# A nanobody series against a DUF4248 domain-containing protein

A tryptophan set in a helix was the most distinctive residue of the site examined on this target, a DUF4248 domain-containing protein from Bacteroidaceae. Every complex described here was modelled, and every binding outcome was predicted from those models rather than measured.

Target sequence: MNLNERSCVAEETGEFRLRIYHKSELARMYFPQSRQKTASQNLSRWIQGCPELWEGLRRMGYEKTRKYYLKPEVELIVKCLGEP

Starting nanobody: QLQLVETGGGLVKPGGSLRLSCVVSGFSVYRAFMAWVRQAPGKELEWVSSILARYGTIYYEDSVKGRFTISTDNAKNTLYLQMSSLKPEDTAVYYCARGFPGTVEMAYWGQGTQVTVSS

Computed backbone of the complex, before any changes:
Amino acid sequence: MNLNERSCVAEETGEFRLRIYHKSELARMYFPQSRQKTASQNLSRWIQGCPELWEGLRRMGYEKTRKYYLKPEVELIVKCLGEP
Amino acid sequence: QLQLVETGGGLVKPGGSLRLSCVVSGFSVYRAFMAWVRQAPGKELEWVSSILARYGTIYYEDSVKGRFTISTDNAKNTLYLQMSSLKPEDTAVYYCARGFPGTVEMAYWGQGTQVTVSS
């Protein structure tokens, strides 16, 4: 019962969805007024500038060469950096 | 349409107080990492304070700790900076911004409000 309700509650919070994101997509969401390259560089700098976040992503198997953030990685990003 | 509008700046004598306000539209002050950043004439941008209200997370730059208080009114979607014991060194344009603490690479900026601390 509660697991089903939590899934529905997550969808009801609605403005930002926890899901897989392409790195370029998430970066533009955080920096919608920047060019894509600048947005990507800035988000990378924010992530690496937060040791707890960077270390957490690395424990999940994150590597800089991947093109996506997986859902649990996005969840940690949002917890540490706030929603876009 | 994203908008951040700062008010509350002015001229104040050393030791005085001011409260800056930033009315935000287009995103939630509660859910975003919000910041105050300042720039003195001819100087680099300096991060001042940040808040992530959803989790109660607050940071201050060392020179303002104990003198400045960052807060939000989530119902009005407004960010505040209460400044006390103001010093001439606090003279700057103060910007409301959205971004991560301890950096000046902010996602959005307001137009700023001038604070001048002078005899």

Numbering ran sequentially along each chain, without an antibody scheme. All replacements were in the binder, and the starting nanobody served as the first running best.

## 1. F33L+R98L

Leucine replaced both the aromatic F33 in CDR1 and the positively charged R98 in CDR3. The starting nanobody had no reliable placement on the target, so neither old residue had assignable partners. Benchmarked against the running best, the variant ranked lower for predicted binding. Its placement was also uncertain, leaving no contacts to explain the decline, and it was dropped.

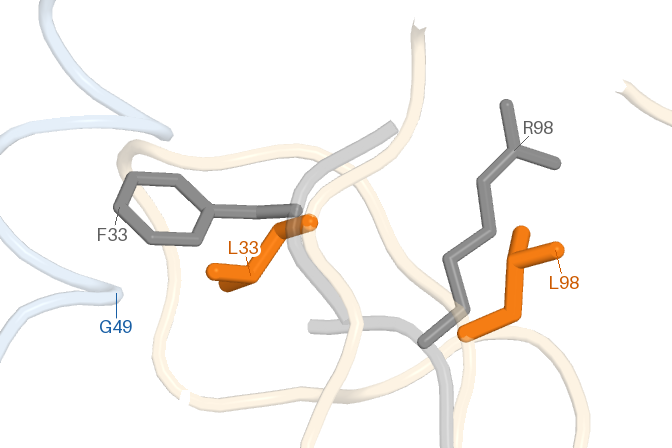
F33L+R98L near target G49, with the old binder laid onto the new pose, old side chains in gray, new ones in orange and target residues in blue. Here and below, any dashes link polar atoms that lie close in one sampled model; the discussion ignores those that don't recur across predictions.

## 2. R98Y+F100L

In CDR3, R98 became a neutral tyrosine and F100 a smaller leucine, neither having had dependable contacts. With this pair, the binder was predicted to hold the target more loosely. The model again settled on no trustworthy arrangement, so the cause stayed unknown and the start remained the running best.

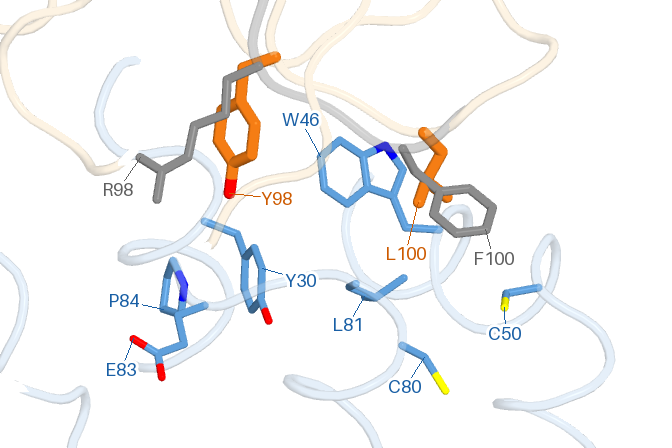
R98Y+F100L with target Y30, W46, L81, E83 and P84.

## 3. A107Y+Y108I

This variant moved a tyrosine one place earlier in CDR3 and put isoleucine behind it. What A107 and Y108 had touched was unresolved. Predicted affinity after the replacements was reduced. No credible binding geometry emerged to suggest why, and neither was kept.

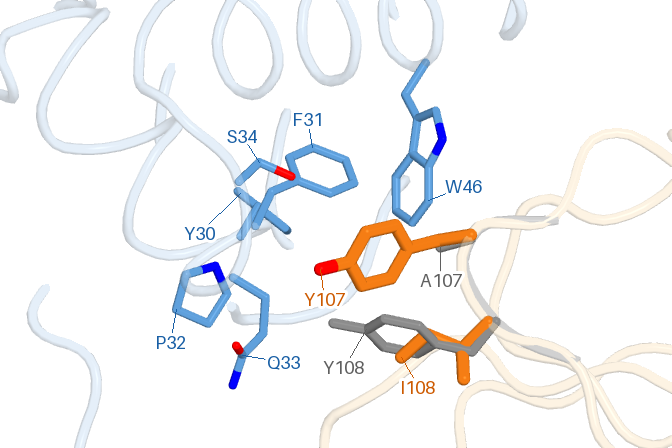
A107Y+Y108I with target F31, P32, Q33 and W46, the old binder laid onto the new pose.

## 4. T57K+E105M

T57 in CDR2 became lysine, and the acidic E105 in CDR3 became a flexible, nonpolar methionine. Neither original had identifiable partners. Against the running best, the variant ranked far higher for predicted binding, and both replacements were carried forward.

The complex now had a well-defined pose. Binder K57 hydrogen-bonded to the backbone of target K79. Binder M105 lay against target N42, R45 and W46, with a hydrogen bond from its own backbone to W46. Methionine plausibly suited the tryptophan ring and the aliphatic stem of the arginine, although this variant could not divide the credit between the replacements.

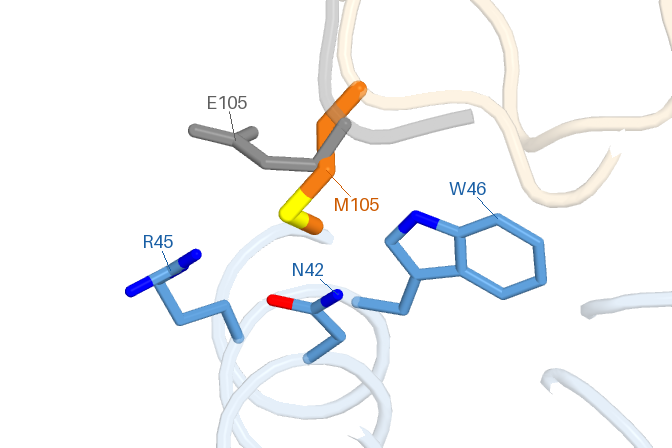
E105M with target N42, R45 and W46.

## 5. G99M

Methionine replaced CDR3 G99, which had only grazed target W46. With G99M, the binder was predicted to bind far more loosely, and glycine stayed. The variant could no longer be placed reliably. Glycine has no side chain and permits unusual backbone angles, so methionine may have crowded the interface or distorted the loop.

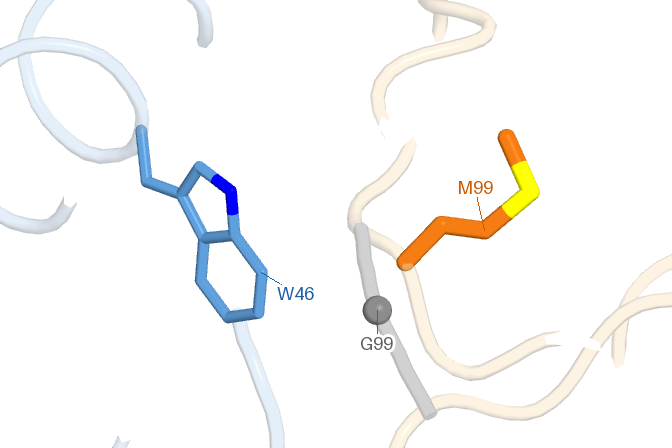
G99M beside target W46.

## 6. R31H+F100Y+A107W

Histidine replaced CDR1 R31, which had rested against target E83 and joined it through a salt bridge and a backbone-to-backbone hydrogen bond. Tyrosine replaced F100, which had contacted target W46, C50 and L81, and tryptophan replaced A107, which had met target F31.

Computed affinity fell sharply, and the variant was discarded. It had no dependable pose. A lost charge pair, a hydroxyl in a nonpolar patch or excess bulk at position 107 could each have contributed.

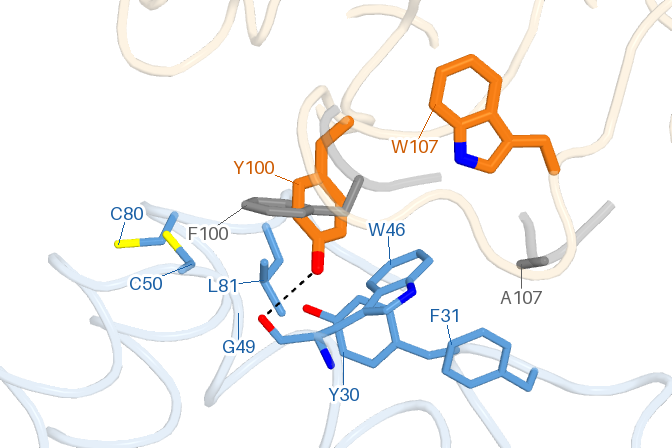
F100Y+A107W with target F31, W46, C50 and L81.

## 7. R98W+M105W

Tryptophan went into both CDR3 positions. R98 had hydrogen-bonded to the backbone of target E83 and P84 while leaning on P84, and M105 had covered target N42, R45 and W46. Compared with the running best, the variant ranked far lower for modelled binding and was set aside. Its orientation became uncertain. The rigid rings may have been poor substitutes for arginine's hydrogen-bonding reach, methionine's pliability, or both.

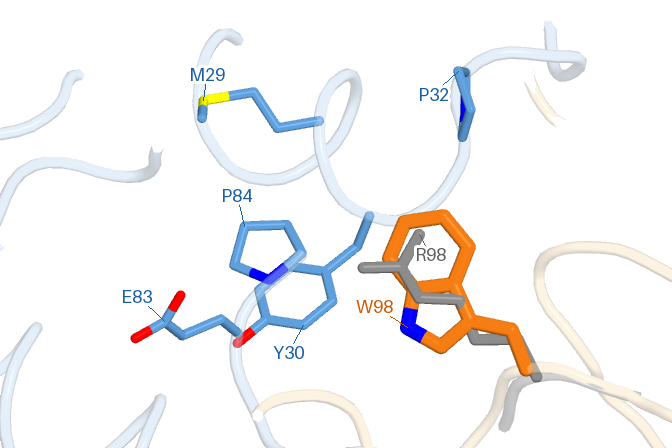
R98W with target Y30, P32, E83 and P84.

## 8. G99Y

Tyrosine replaced G99, whose only contact had been a light brush with target W46. The resulting binder was expected to hold the target much more loosely, so glycine was retained. As with methionine, no convincing pose remained. That flexible and aromatic side chains both failed suggested a need for very little bulk here, or for glycine's backbone freedom.

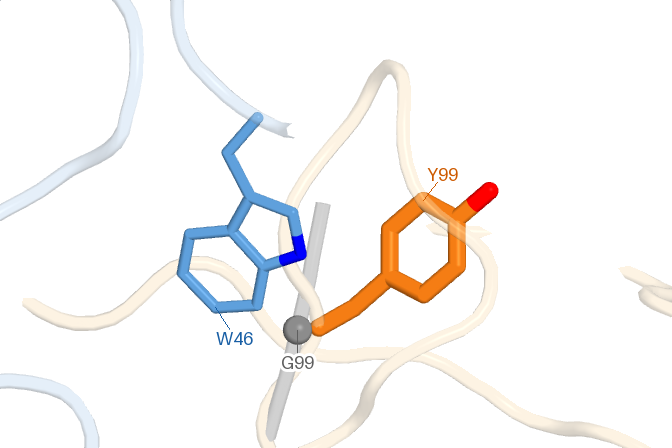
G99Y beside target W46, with the variant laid onto the earlier design's pose.

## 9. F100L+Y108F

F100, which had sat against target W46, C50 and L81, became leucine. Y108, which had touched target P32, lost its hydroxyl. Predicted affinity improved, and this variant became the running best.

Binder L100 kept target W46 and L81 but gave up C50, while F108 stayed on target P32. A smaller hydrophobic residue may have fitted better at 100, or a less polar ring may have suited the proline. The contacts did not settle which.

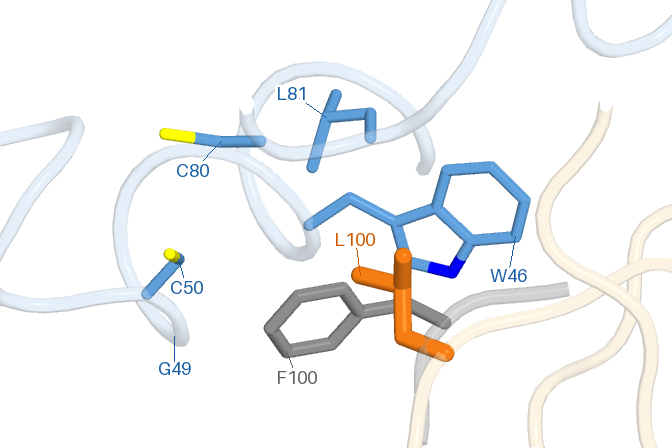
F100L with target W46, C50, C80 and L81.

## 10. F33I

Isoleucine replaced CDR1 F33, whose ring had spanned target C80 and L81. Benchmarked against the running best, the variant ranked lower for predicted binding and was not adopted. Binder I33 reached only L81. In this sequence background, the shorter side chain apparently gave up contact with C80 without compensation elsewhere.

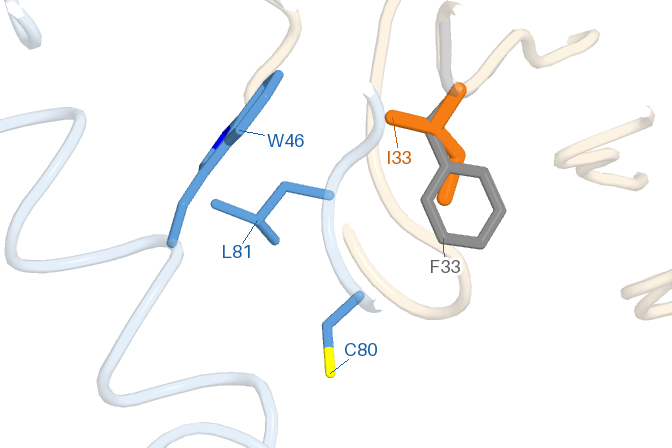
F33I with target W46, C80 and L81, the old binder laid onto the new pose.

## 11. M105E

Position 105 returned to glutamate, removing the methionine that had lain across target N42, R45 and W46. With M105E, the binder was predicted to bind more loosely, and methionine stayed.

Binder E105 touched target R45 and formed a salt bridge with it, but lost N42 and W46, including the backbone hydrogen bond. This single replacement suggested that an ion pair, probably exposed to water, was worth less here than close contact with the tryptophan.

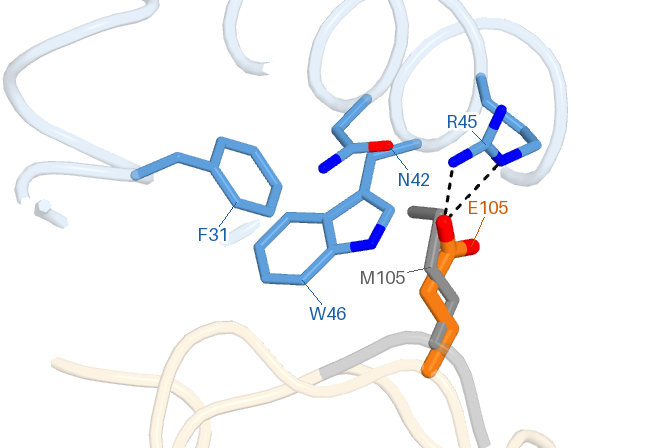
M105E with target F31, N42, R45 and W46.

## 12. R31N+L100P+M105I

Asparagine replaced R31, the partner of target E83. Proline replaced L100, which had contacted target W46 and L81, and isoleucine replaced M105 on target N42, R45 and W46. Modelled affinity improved, and all three were carried forward.

Each new residue preserved those contacts, including the backbone hydrogen bonds from positions 31 and 105. Binder I105 also reached target F31, and binder K57 gained a salt bridge to target E52. Proline and branched isoleucine may have stiffened CDR3 in a suitable shape, but no replacement was tested alone.

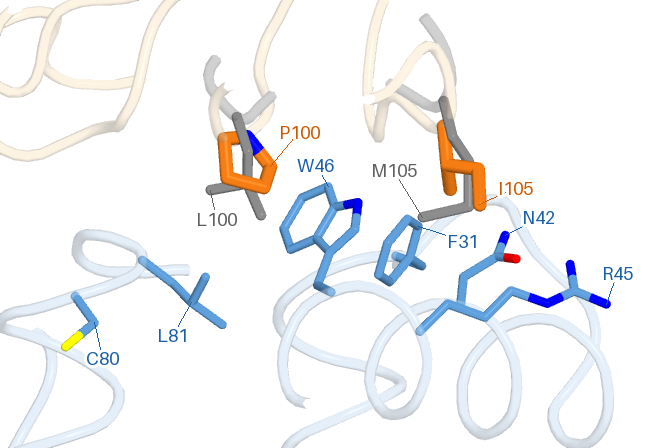
L100P+M105I with target F31, N42, R45, W46 and L81.

## 13. N31R+L52N+I105E

N31, against target E83, reverted to arginine, and CDR2 L52, against target G82, became asparagine. I105, which had touched target F31, N42, R45 and W46, became glutamate. Set against the running best, the variant ranked lower for computed binding and was dropped.

Binder R31 added salt bridges to target E15 and E83. Binder E105 formed one with target R45 and kept its backbone bond to W46, but lost isoleucine's nonpolar contacts, while N52 scarcely reached target G82. Binder K57 and R98 also parted from target E52 and Y30, respectively. The new charge pairs seemingly failed to repay these losses.

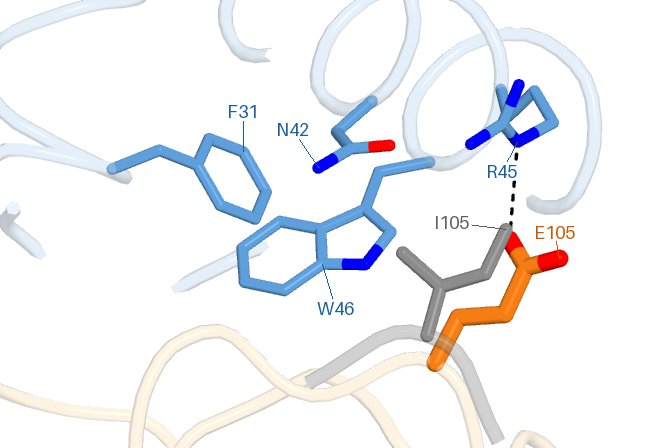
I105E with target F31, N42, R45 and W46.

## 14. F33I

Isoleucine again replaced F33, which still contacted target C80 and L81, now in a binder carrying N31, P100 and I105. This binder was predicted to hold the target more tightly and became the running best.

As before, I33 touched only target L81. This time, however, binder L52 gained target C80, and binder R98 gained a hydrogen bond to the backbone of target P84 while leaving Y30. The smaller residue may have let its neighbors settle differently in the altered background, which would explain the opposite result in variant 10.

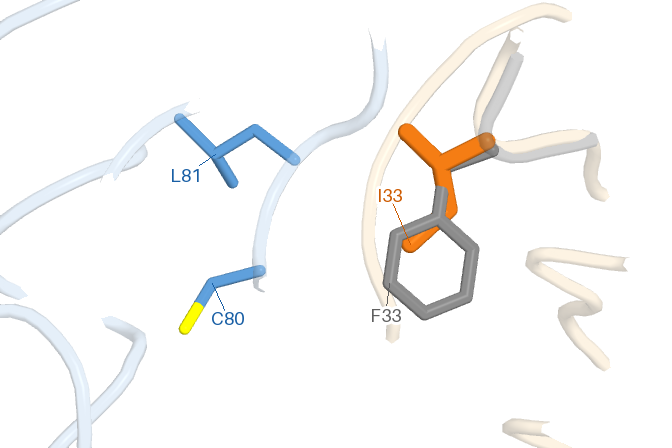
F33I with target C80 and L81.

## 15. I105Y+A107E

Tyrosine replaced I105, which had lain on target N42, R45 and W46, and glutamate replaced A107, which had nestled against target F31 and W46. Predicted affinity was greatly reduced, and neither was kept.

Binder Y105 retained only target R45 and the backbone bond to W46. Binder E107 contacted target F31, P32 and Q33 and hydrogen-bonded to Q33 and S34, but left W46. Binder R98 traded its bonds to target E83 and P84 for one to the Y30 backbone. Reduced coverage of the tryptophan and release of the target's C-terminus probably outweighed the added polar contacts.

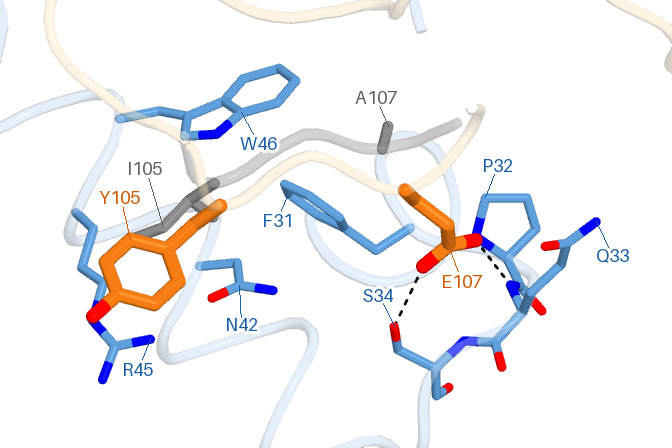
I105Y+A107E with target F31, Q33, S34, R45 and W46.

## 16. T103F

Phenylalanine replaced CDR3 T103, which had made no lasting contact with the target. Relative to the running best, the variant ranked lower for predicted binding, so threonine remained. Binder F103 reached target R45, W46 and G49, but I105 lost its side-chain contact with R45 and W46, and L52 lost target C80. The ring appeared to compete for a surface that the binder already used.

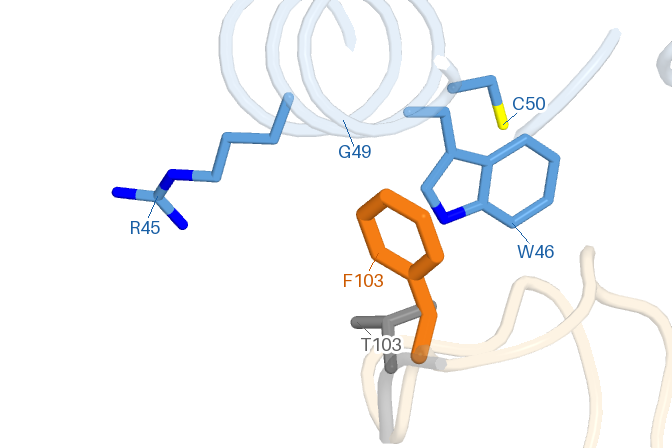
T103F with target R45, W46, G49 and C50.

## 17. L52W+R98Q

L52, which had touched target C80 and G82, became tryptophan. R98, hydrogen-bonded to the backbone of target E83 and P84, became the shorter, neutral glutamine. With this pair, the binder was expected to bind more loosely, and it was set aside.

Binder W52 added target K79, but Q98 merely skimmed target W46. Binder N31 lost target E83, and binder Y55 lost target K79. A weaker hold on the C-terminus was a likely cause, though either replacement could have shifted the neighboring contacts.

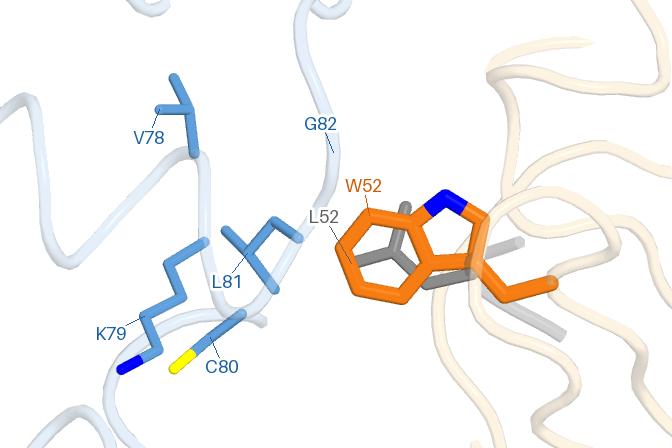
L52W with target K79, C80 and G82.

## 18. T103I+F108Y

Isoleucine replaced T103, which lacked a steady partner, and tyrosine replaced F108, which had rested on target P32 and Q33. Computed affinity was reduced, and the running best stood. Binder I103 touched target W46, while Y108 kept target P32 but lost Q33. Another hydrophobic residue near W46 may have been unhelpful, as in variant 16, or the restored hydroxyl may have displaced the ring at 108.

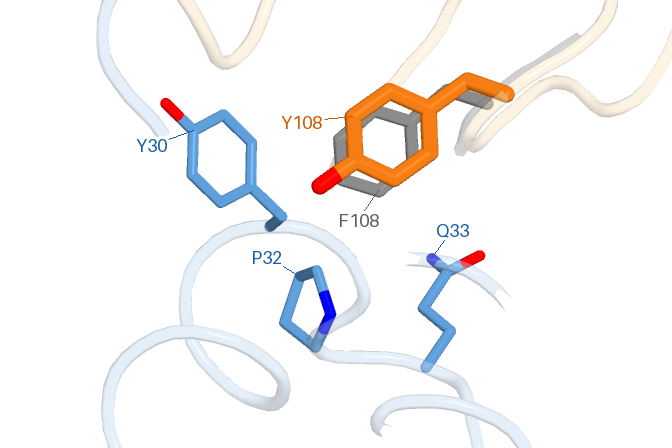
F108Y with target Y30, P32 and Q33.

## The overall best design

Variant 14 was the overall best and ranked far above the start for predicted binding, with a confidently modelled interface. It carried R31N+F33I+T57K+F100P+E105I+Y108F.

Final sequence: QLQLVETGGGLVKPGGSLRLSCVVSGFSVYNAIMAWVRQAPGKELEWVSSILARYGKIYYEDSVKGRFTISTDNAKNTLYLQMSSLKPEDTAVYYCARGPPGTVIMAFWGQGTQVTVSS

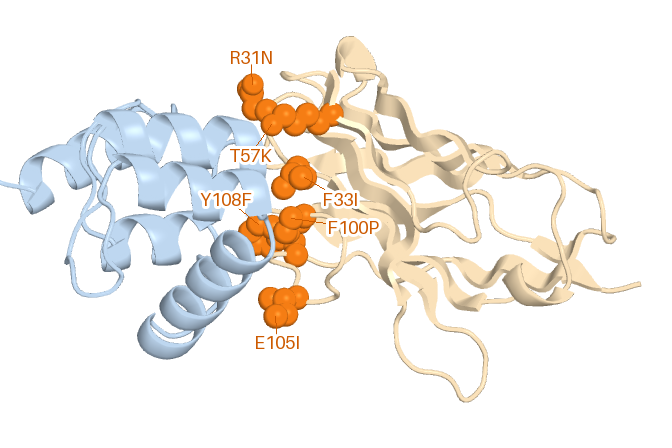
The whole final complex, with the target in pale blue, the binder in pale orange and side chains that differ from the start as orange spheres.

## What the predictions favored

The predictions favored compact, nonpolar CDR3 residues around target W46: proline at binder position 100, isoleucine or methionine at 105, and alanine at 107. Beside them, binder F108 covered target P32 and Q33. Single replacements supported glycine at 99, threonine over phenylalanine at 103, and methionine over glutamate at 105. The other CDR3 preferences rested on combined changes.

The target's C-terminal stretch carried the rest of the interface. Binder K57 and R98 offered long, positively charged hydrogen-bond donors to its backbone, and N31 paired with target E83 through its own backbone. Binder I33, L52 and Y55 supplied hydrophobic surface along target V78 to G82, although isoleucine at 33 was favored only in the later background.

The predictions disfavored bulk at binder position 99 and glutamate at 105, even with its salt bridge. Every variant that replaced R98, enlarged 103 or 107, or put an aromatic ring at 105 also ranked lower. Added contacts brought no predicted gain when they cost the binder its fit around target W46 or its hold on the C-terminal backbone.